The starting design is a 79-residue minibinder set against a bacterial virulence factor domain-containing protein.

Target: MANYQVLYWREIPSLVKATDATGEVSVRLPQRFHDAIDEAAMQVGATDTEAYLAGWHWGPVQQRPGTAREVAEAIAADLAASIPLSTSPDPFREP

Starting binder: SPYIDFLIFLKKSVPKAIPILTEEIIKEAIRHGGKPAALISAIKDSLFILERFIVFKIKLFIRSLRRRARRNGGSPFDQ

Computed backbone of the complex, before any changes:
């Protein structure tokens, strides 16, 4: 059994942190999620220090069978598979 | 110079982040009884957020250069 939390910037996940009796493990989501956070922050104008930092928050503490590493990796993989983030092929995107 | 402008921008932005992240570290440490492991964990979390913040500011600066070049009709990657 491990406890885990997901770190979000607003609604976009970035990191999974899990803890068991032996310690704590953090696993980053794939780079496209970090890119999506940066793009979202630019789009909504949360670009000054206070506005950007206010977007970071932890989700609820949950539990899953396994070691901290196994759980952190599994949750990160599940999130990456279930949240399809597509970016425009044009890096200068106009909606 | 755009490099000097960026360095000035970082000098203004990064020190403002320190008290905000320090407050979050202290809150988490107190919530978990001030244990050394909880403090170390809170510091690691804040360092990850700081890394993301710095990378974000770099991207923001680069994107602003591309946007200005496009508005002026010039190349965004002028050497």
């Amino acid at each position: 059994m491990a406890n885990y939390q997901v770190l979000y910037w607003r609604e976009i996940p970035s990191l999974v942190k899990a803890t068991d009796a032996t310690g704590e493990v953090s696993v980053r989501l794939p780079q496209r999620f970090h890119d999506a956070i940066d793009e979202a922050a630019m789009q909504v104008g949360a670009t000054d220090t206070e506005a950007y930092l206010a977007g970071w928050h932890w989700g609820p503490v949950q539990q899953r069978p396994g070691t901290a590493r196994e759980v952190a990796e599994a949750i990160a993989a599940d999130l990456a598979a279930s949240i399809p983030l597509s970016t425009s092929p044009d890096p200068f995107r106009e909606p | 110079s755009p490099y000097i402008d960026f360095l000035i921008f970082l000098k203004k932005s990064v020190p403002k982040a320190i008290p905000i992240l320090t407050e979050e570290i202290i809150k988490e440490a107190i919530r978990h009884g001030g244990k050394p492991a909880a403090l170390i964990s809170a510091i690691k979390d804040s360092l990850f957020i700081l890394e993301r913040f710095i990378v974000f500011k770099i991207k923001l600066f680069i994107r602003s250069l591309r946007r200005r070049a496009r508005r002026n009709g010039g190349s965004p990657f002028d050497q």

The binder's second helix makes most of the contacts. Its Ser41, Asp45, Phe48 and Ile49 lie against the target's strands, while its Phe53, Phe56, Leu60 and Arg63 continue over the target's helices and an adjoining loop. The first helix adds a smaller patch around target Thr49, Glu50 and Leu53. All structures and binding effects here are computed, and would need testing at the bench. Each variant is built on the incumbent, the best design so far, and compared with it.

## Variant 1: E51D+K59T

The binder carrying E51D+K59T is predicted to match the incumbent. Binder Glu51 forms a salt bridge with target Arg28, and binder Lys59 pairs with target Asp35 and Asp38. The shorter replacements only graze the surface, so these bridges appear dispensable.

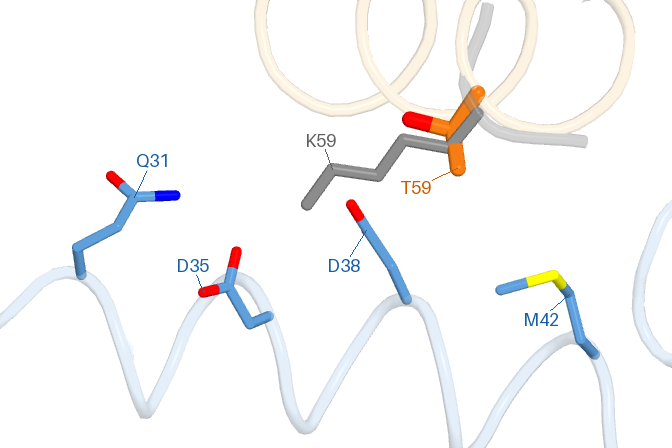
K59T near target Gln31, Asp35, Asp38 and Met42, with the old side chain gray, the new one orange and target residues blue. Only one of the repeated predictions is pictured each time, with dashes for its possible hydrogen bonds; some don't hold up in repeat predictions, and the text doesn't count them.

## Variant 2: I49Y+R70W

The I49Y+R70W variant seems, in the prediction, to bind less strongly. Binder Tyr49 keeps the isoleucine's packing on target Leu7 and Trp56 and adds a hydrogen bond to Trp58, while binder position 70 stays off the interface. The contacts explain no loss, and either substitution could be responsible.

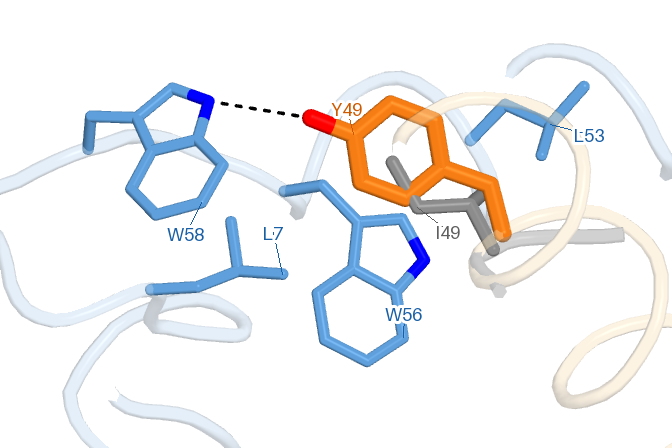
I49Y beside target Leu7, Leu53, Trp56 and Trp58.

## Variant 3: L21D+F56I

Incorporating L21D+F56I is expected to reduce affinity sharply. Binder Ile56 retains much of the phenylalanine's site but loses target Ala41. In the first helix, Asp21 gives up a glancing contact with target Leu53, and binder Ser13 and Lys16 let go of target Thr49. A charge replacing leucine may unsettle that helix, or the branched isoleucine may fit poorly; the pair cannot be separated.

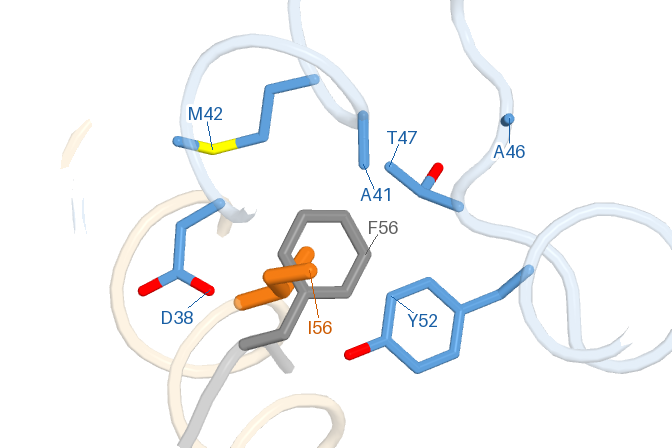
F56I among target Asp38, Ala41, Met42, Thr47 and Tyr52.

## Variant 4: R52Y

With R52Y, the binder is modelled as equal to the incumbent. Binder Arg52 packs on target His34 and Trp56, hydrogen-bonds to the His34 backbone and forms a salt bridge with Asp38. Tyrosine keeps the packing and reaches target Ser14, while binder Val55 settles against His34, perhaps offsetting the lost polar contacts.

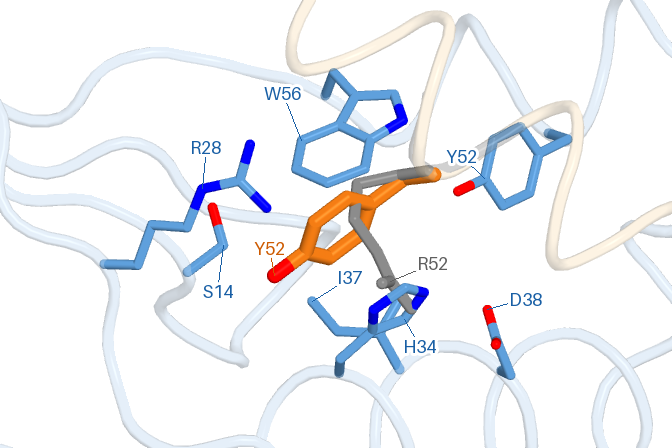
R52Y near target Ser14, His34, Asp38 and Trp56.

## Variant 5: F53H

The F53H variant appears to bind about as strongly in the model. Histidine preserves the phenylalanine's packing on target Thr49 and Tyr52 and adds a hydrogen bond to Thr49. Either flat ring seems to serve.

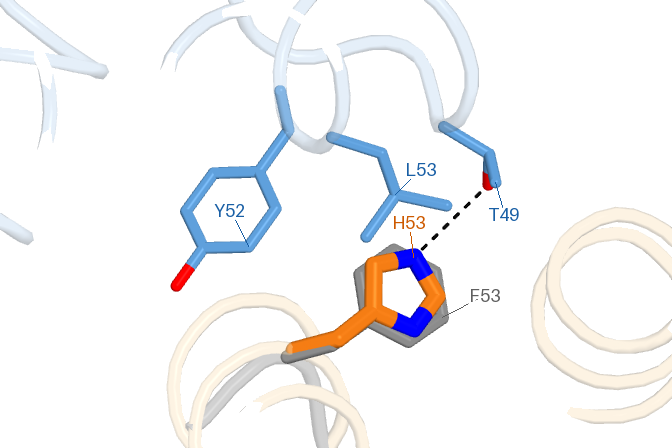
F53H against target Thr49, Tyr52 and Leu53.

## Variant 6: R52Q

Introducing R52Q should leave predicted affinity about the same. Glutamine drops the arginine's contacts with target His34 and Asp38 and packs only on Trp56. With no new contacts to compensate, the arginine's polar bonds look to be worth little.

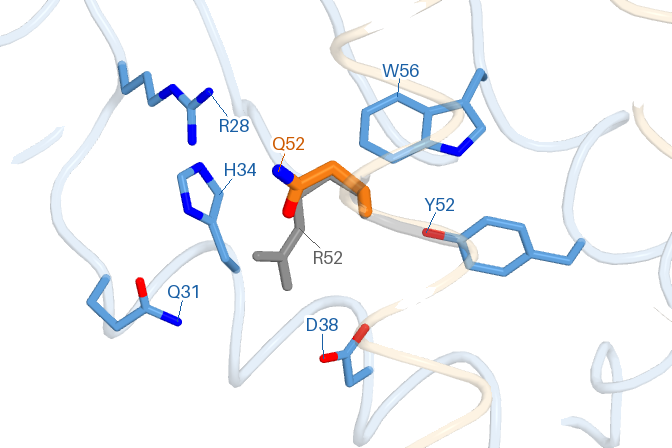
R52Q near target His34, Asp38 and Trp56.

## Variant 7: R52S

The binder bearing R52S is computed to hold level with the incumbent. Even serine, touching only target Trp56, can stand in for arginine, so binder position 52 seems undemanding about both size and charge.

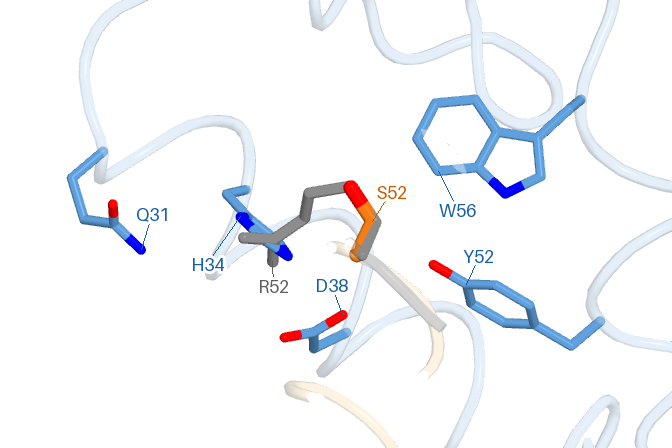
R52S near target His34, Asp38 and Trp56.

## Variant 8: F53H+F56L

The F53H+F56L variant looks about as strong as the incumbent in predicted binding. Binder His53 again hydrogen-bonds to target Thr49, and binder Leu56 covers the phenylalanine's whole site, including target Ala41. Binder Arg52 loses its bond to the target His34 backbone. Position 56 apparently can do without a ring, given a hydrophobic side chain of suitable shape.

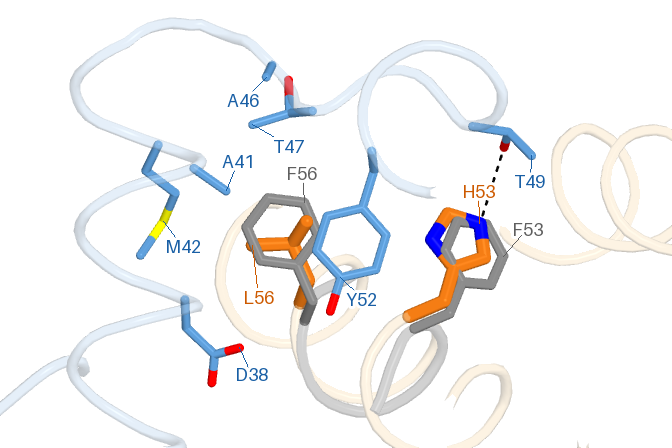
F56L and F53H beside target Asp38, Ala41, Met42, Thr47, Thr49 and Tyr52.

## Variant 9: I49K+R52K

Incorporating I49K+R52K is predicted to boost affinity, and this becomes the incumbent. Binder Lys49 stays on target Trp56 but loses Leu7. Binder Lys52 still packs on target His34 and Trp56, but forfeits the arginine's polar bonds and lies near the like charge of Arg28. A lysine's aliphatic stem can rest on an aromatic ring, yet these contacts do not account for the gain, and neither substitution is isolated.

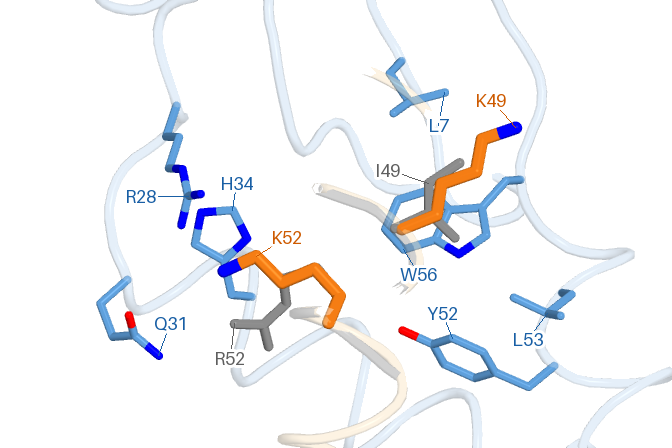
R52K and I49K near target Leu7, Arg28, His34 and Trp56.

## Variant 10: E51Y

The binder carrying E51Y is predicted to underperform the incumbent. Tyrosine barely reaches target Arg28, ending the salt bridge, and packing is lost between binder Asp45 and target Lys17 and between binder Phe48 and target Ser14. Since the Asp51 variant lost that bridge without evident cost, the ring's bulk or the missing negative charge is the likelier cause.

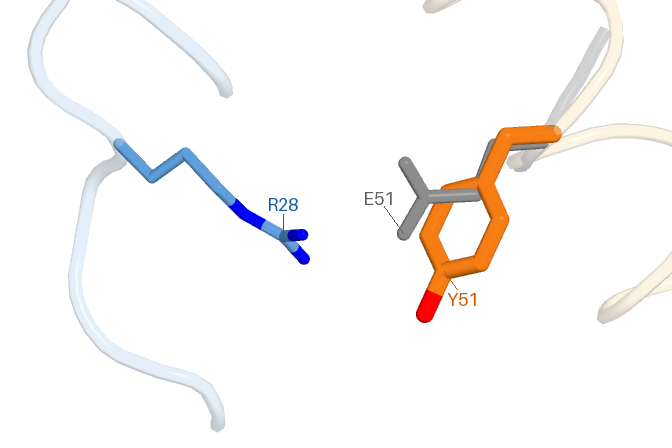
E51Y beside target Arg28.

## Variant 11: D45W+F48M+V55A

The D45W+F48M+V55A variant is modelled as binding far less strongly, and its pose shifts. Binder Trp45 abandons the salt bridge to target Lys17 and lies on Leu7, Trp56, His57 and Trp58. Binder Met48 keeps only target Leu7 from the phenylalanine's broad footprint, and Ala55 loses a faint contact with target Asp38. Binder Ser41 also releases target Lys17 and Glu24. Together the changes seem to undo the seating on the strands.

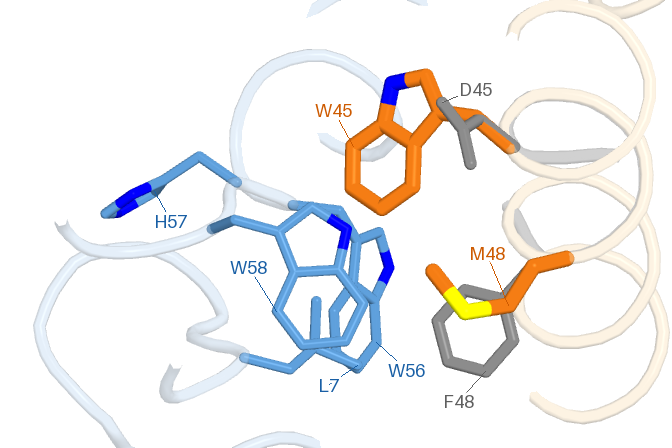
D45W and F48M near target Leu7, Trp56, His57 and Trp58, with the old binder laid onto the new pose.

## Variant 12: K16T+D45W

Adding K16T+D45W is expected to lower affinity. Binder Thr16 keeps its packing on target Thr49 and gains a hydrogen bond there. Binder Trp45 packs on target Leu15, Lys17, Ser26 and Trp58, but Lys17 loses both its salt bridge and its hydrogen bond from binder Ser41. A new bridge from binder Lys44 to target Glu24 does not rescue the variant. Both Trp45 variants fare poorly, suggesting, without isolating it, a preference for aspartate.

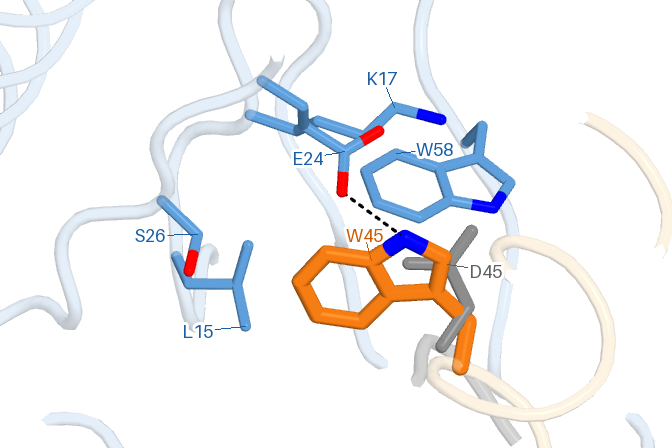
D45W among target Leu15, Lys17, Glu24, Ser26 and Trp58.

## Variant 13: F48A+K52L

With F48A+K52L, the binder falls below the incumbent in computed affinity. Binder Phe48 spans target Leu7, Ser14, Leu15, Arg28 and Trp56, and alanine reaches none of them. Binder Leu52 preserves the packing on target His34 and Trp56, so the vacated ring site is the more plausible culprit.

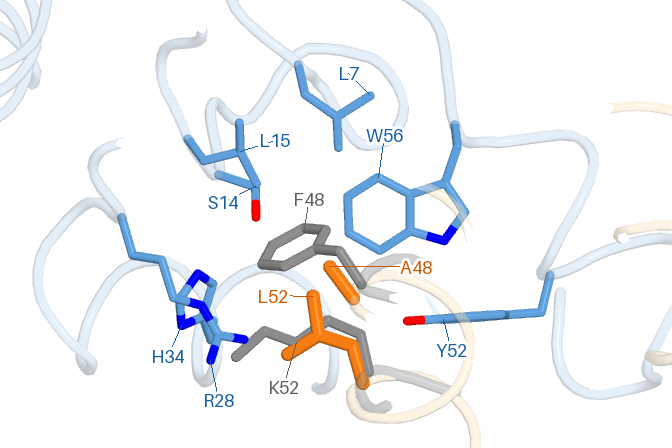
K52L and F48A near target Leu7, Ser14, Leu15, Arg28, His34 and Trp56.

## Variant 14: P19K

The P19K variant is predicted to bind more strongly and takes over as incumbent. Neither residue makes steady contact with the target, and binder Ser13 actually loses its backbone hydrogen bond to target Thr49. The benefit is presumably indirect: removing proline may regularize the first helix, or added positive charge may suit this acidic target.

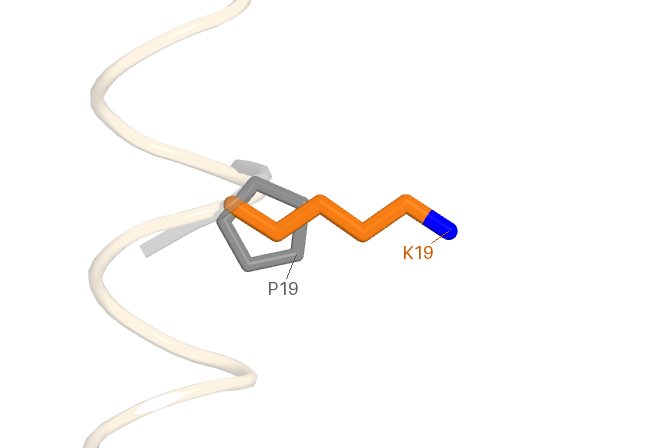
P19K, with no target residue close enough to be drawn.

## Variant 15: F48Y

Incorporating F48Y is not expected to alter affinity appreciably. The ring stays on target Leu7, Leu15, Arg28 and Trp56, and tyrosine adds hydrogen bonds to the side chain and backbone of Ser14. Binder Asp45 stops packing on target Lys17. The new bonds may only repay the cost of taking a hydroxyl out of water.

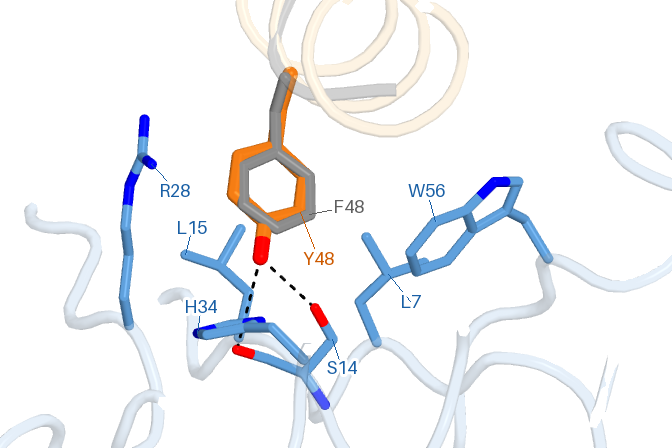
F48Y among target Leu7, Ser14, Leu15, Arg28 and Trp56.

## Variant 16: F9D+F48Y+K52L

The binder carrying F9D+F48Y+K52L is predicted to outperform the incumbent and replaces it. Binder Tyr48 fills the ring site and hydrogen-bonds to target Ser14 and now His34. Binder Leu52 gives up a hydrogen bond that the lysine had come to make with target His34, but keeps its packing and removes a positive charge beside Arg28. Binder Lys49 regains target Leu7, binder Lys57 releases the target Thr47 backbone, and binder position 9 stays off the interface. Since F48Y alone is neutral, the gain probably needs one or both of its companions.

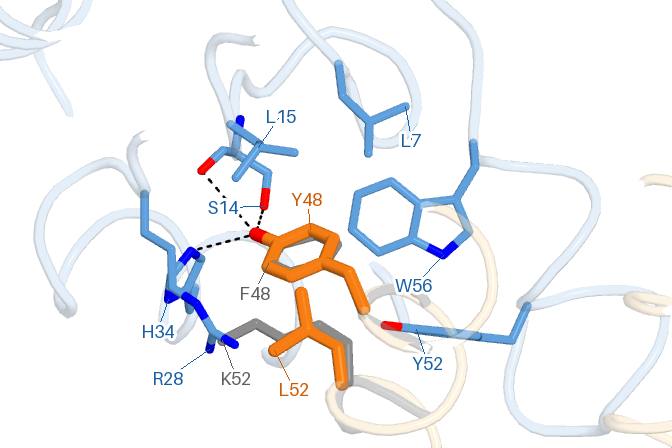
F48Y and K52L near target Leu7, Ser14, Leu15, Arg28, His34 and Trp56.

## What the target wants

The best design differs from the start by F9D+P19K+F48Y+I49K+R52L. It is predicted to bind far better than the start, with a confidently modelled interface.

Final binder: SPYIDFLIDLKKSVPKAIKILTEEIIKEAIRHGGKPAALISAIKDSLYKLELFIVFKIKLFIRSLRRRARRNGGSPFDQ

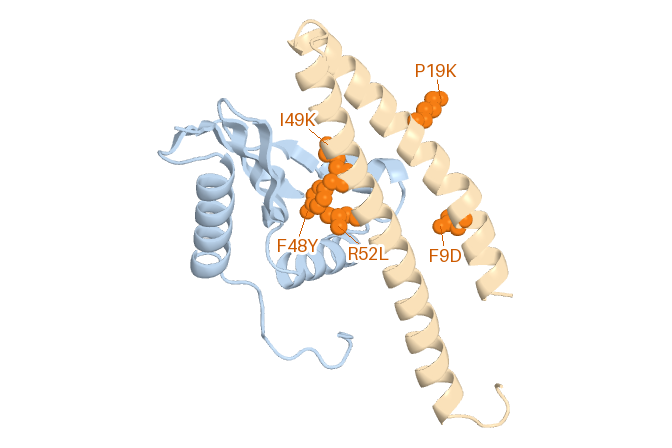
The whole final complex, with the target pale blue, the binder pale orange and side chains that differ from the start as orange spheres.

On the target's strands, the predictions favor phenylalanine or tyrosine at binder position 48, covering target Leu7, Leu15, Arg28 and Trp56. Binder Ser41 and Asp45 supply polar partners for target Lys17, and an acidic residue suits binder position 51, beside target Arg28. Binder positions 49 and 52 rest on target Trp56, with lysine and leucine in the best design, although 52 accepts widely different side chains.

On the helical side, the predictions favor phenylalanine or histidine at binder position 53 and phenylalanine or leucine at 56, against target Tyr52 and its neighbors. Binder Leu60 and Arg63 cover target Met42 but are never varied. The first helix keeps Ile20 and Leu21 on target Leu53, and does better with lysine than proline at 19.

The clearest thing to avoid is tyrosine at binder position 51. Losing the ring at 48, tryptophan at 45 and the L21D+F56I and I49Y+R70W pairs also accompany weaker predicted binding, though always with several substitutions in play. Extra hydrogen bonds alone bring no evident gain.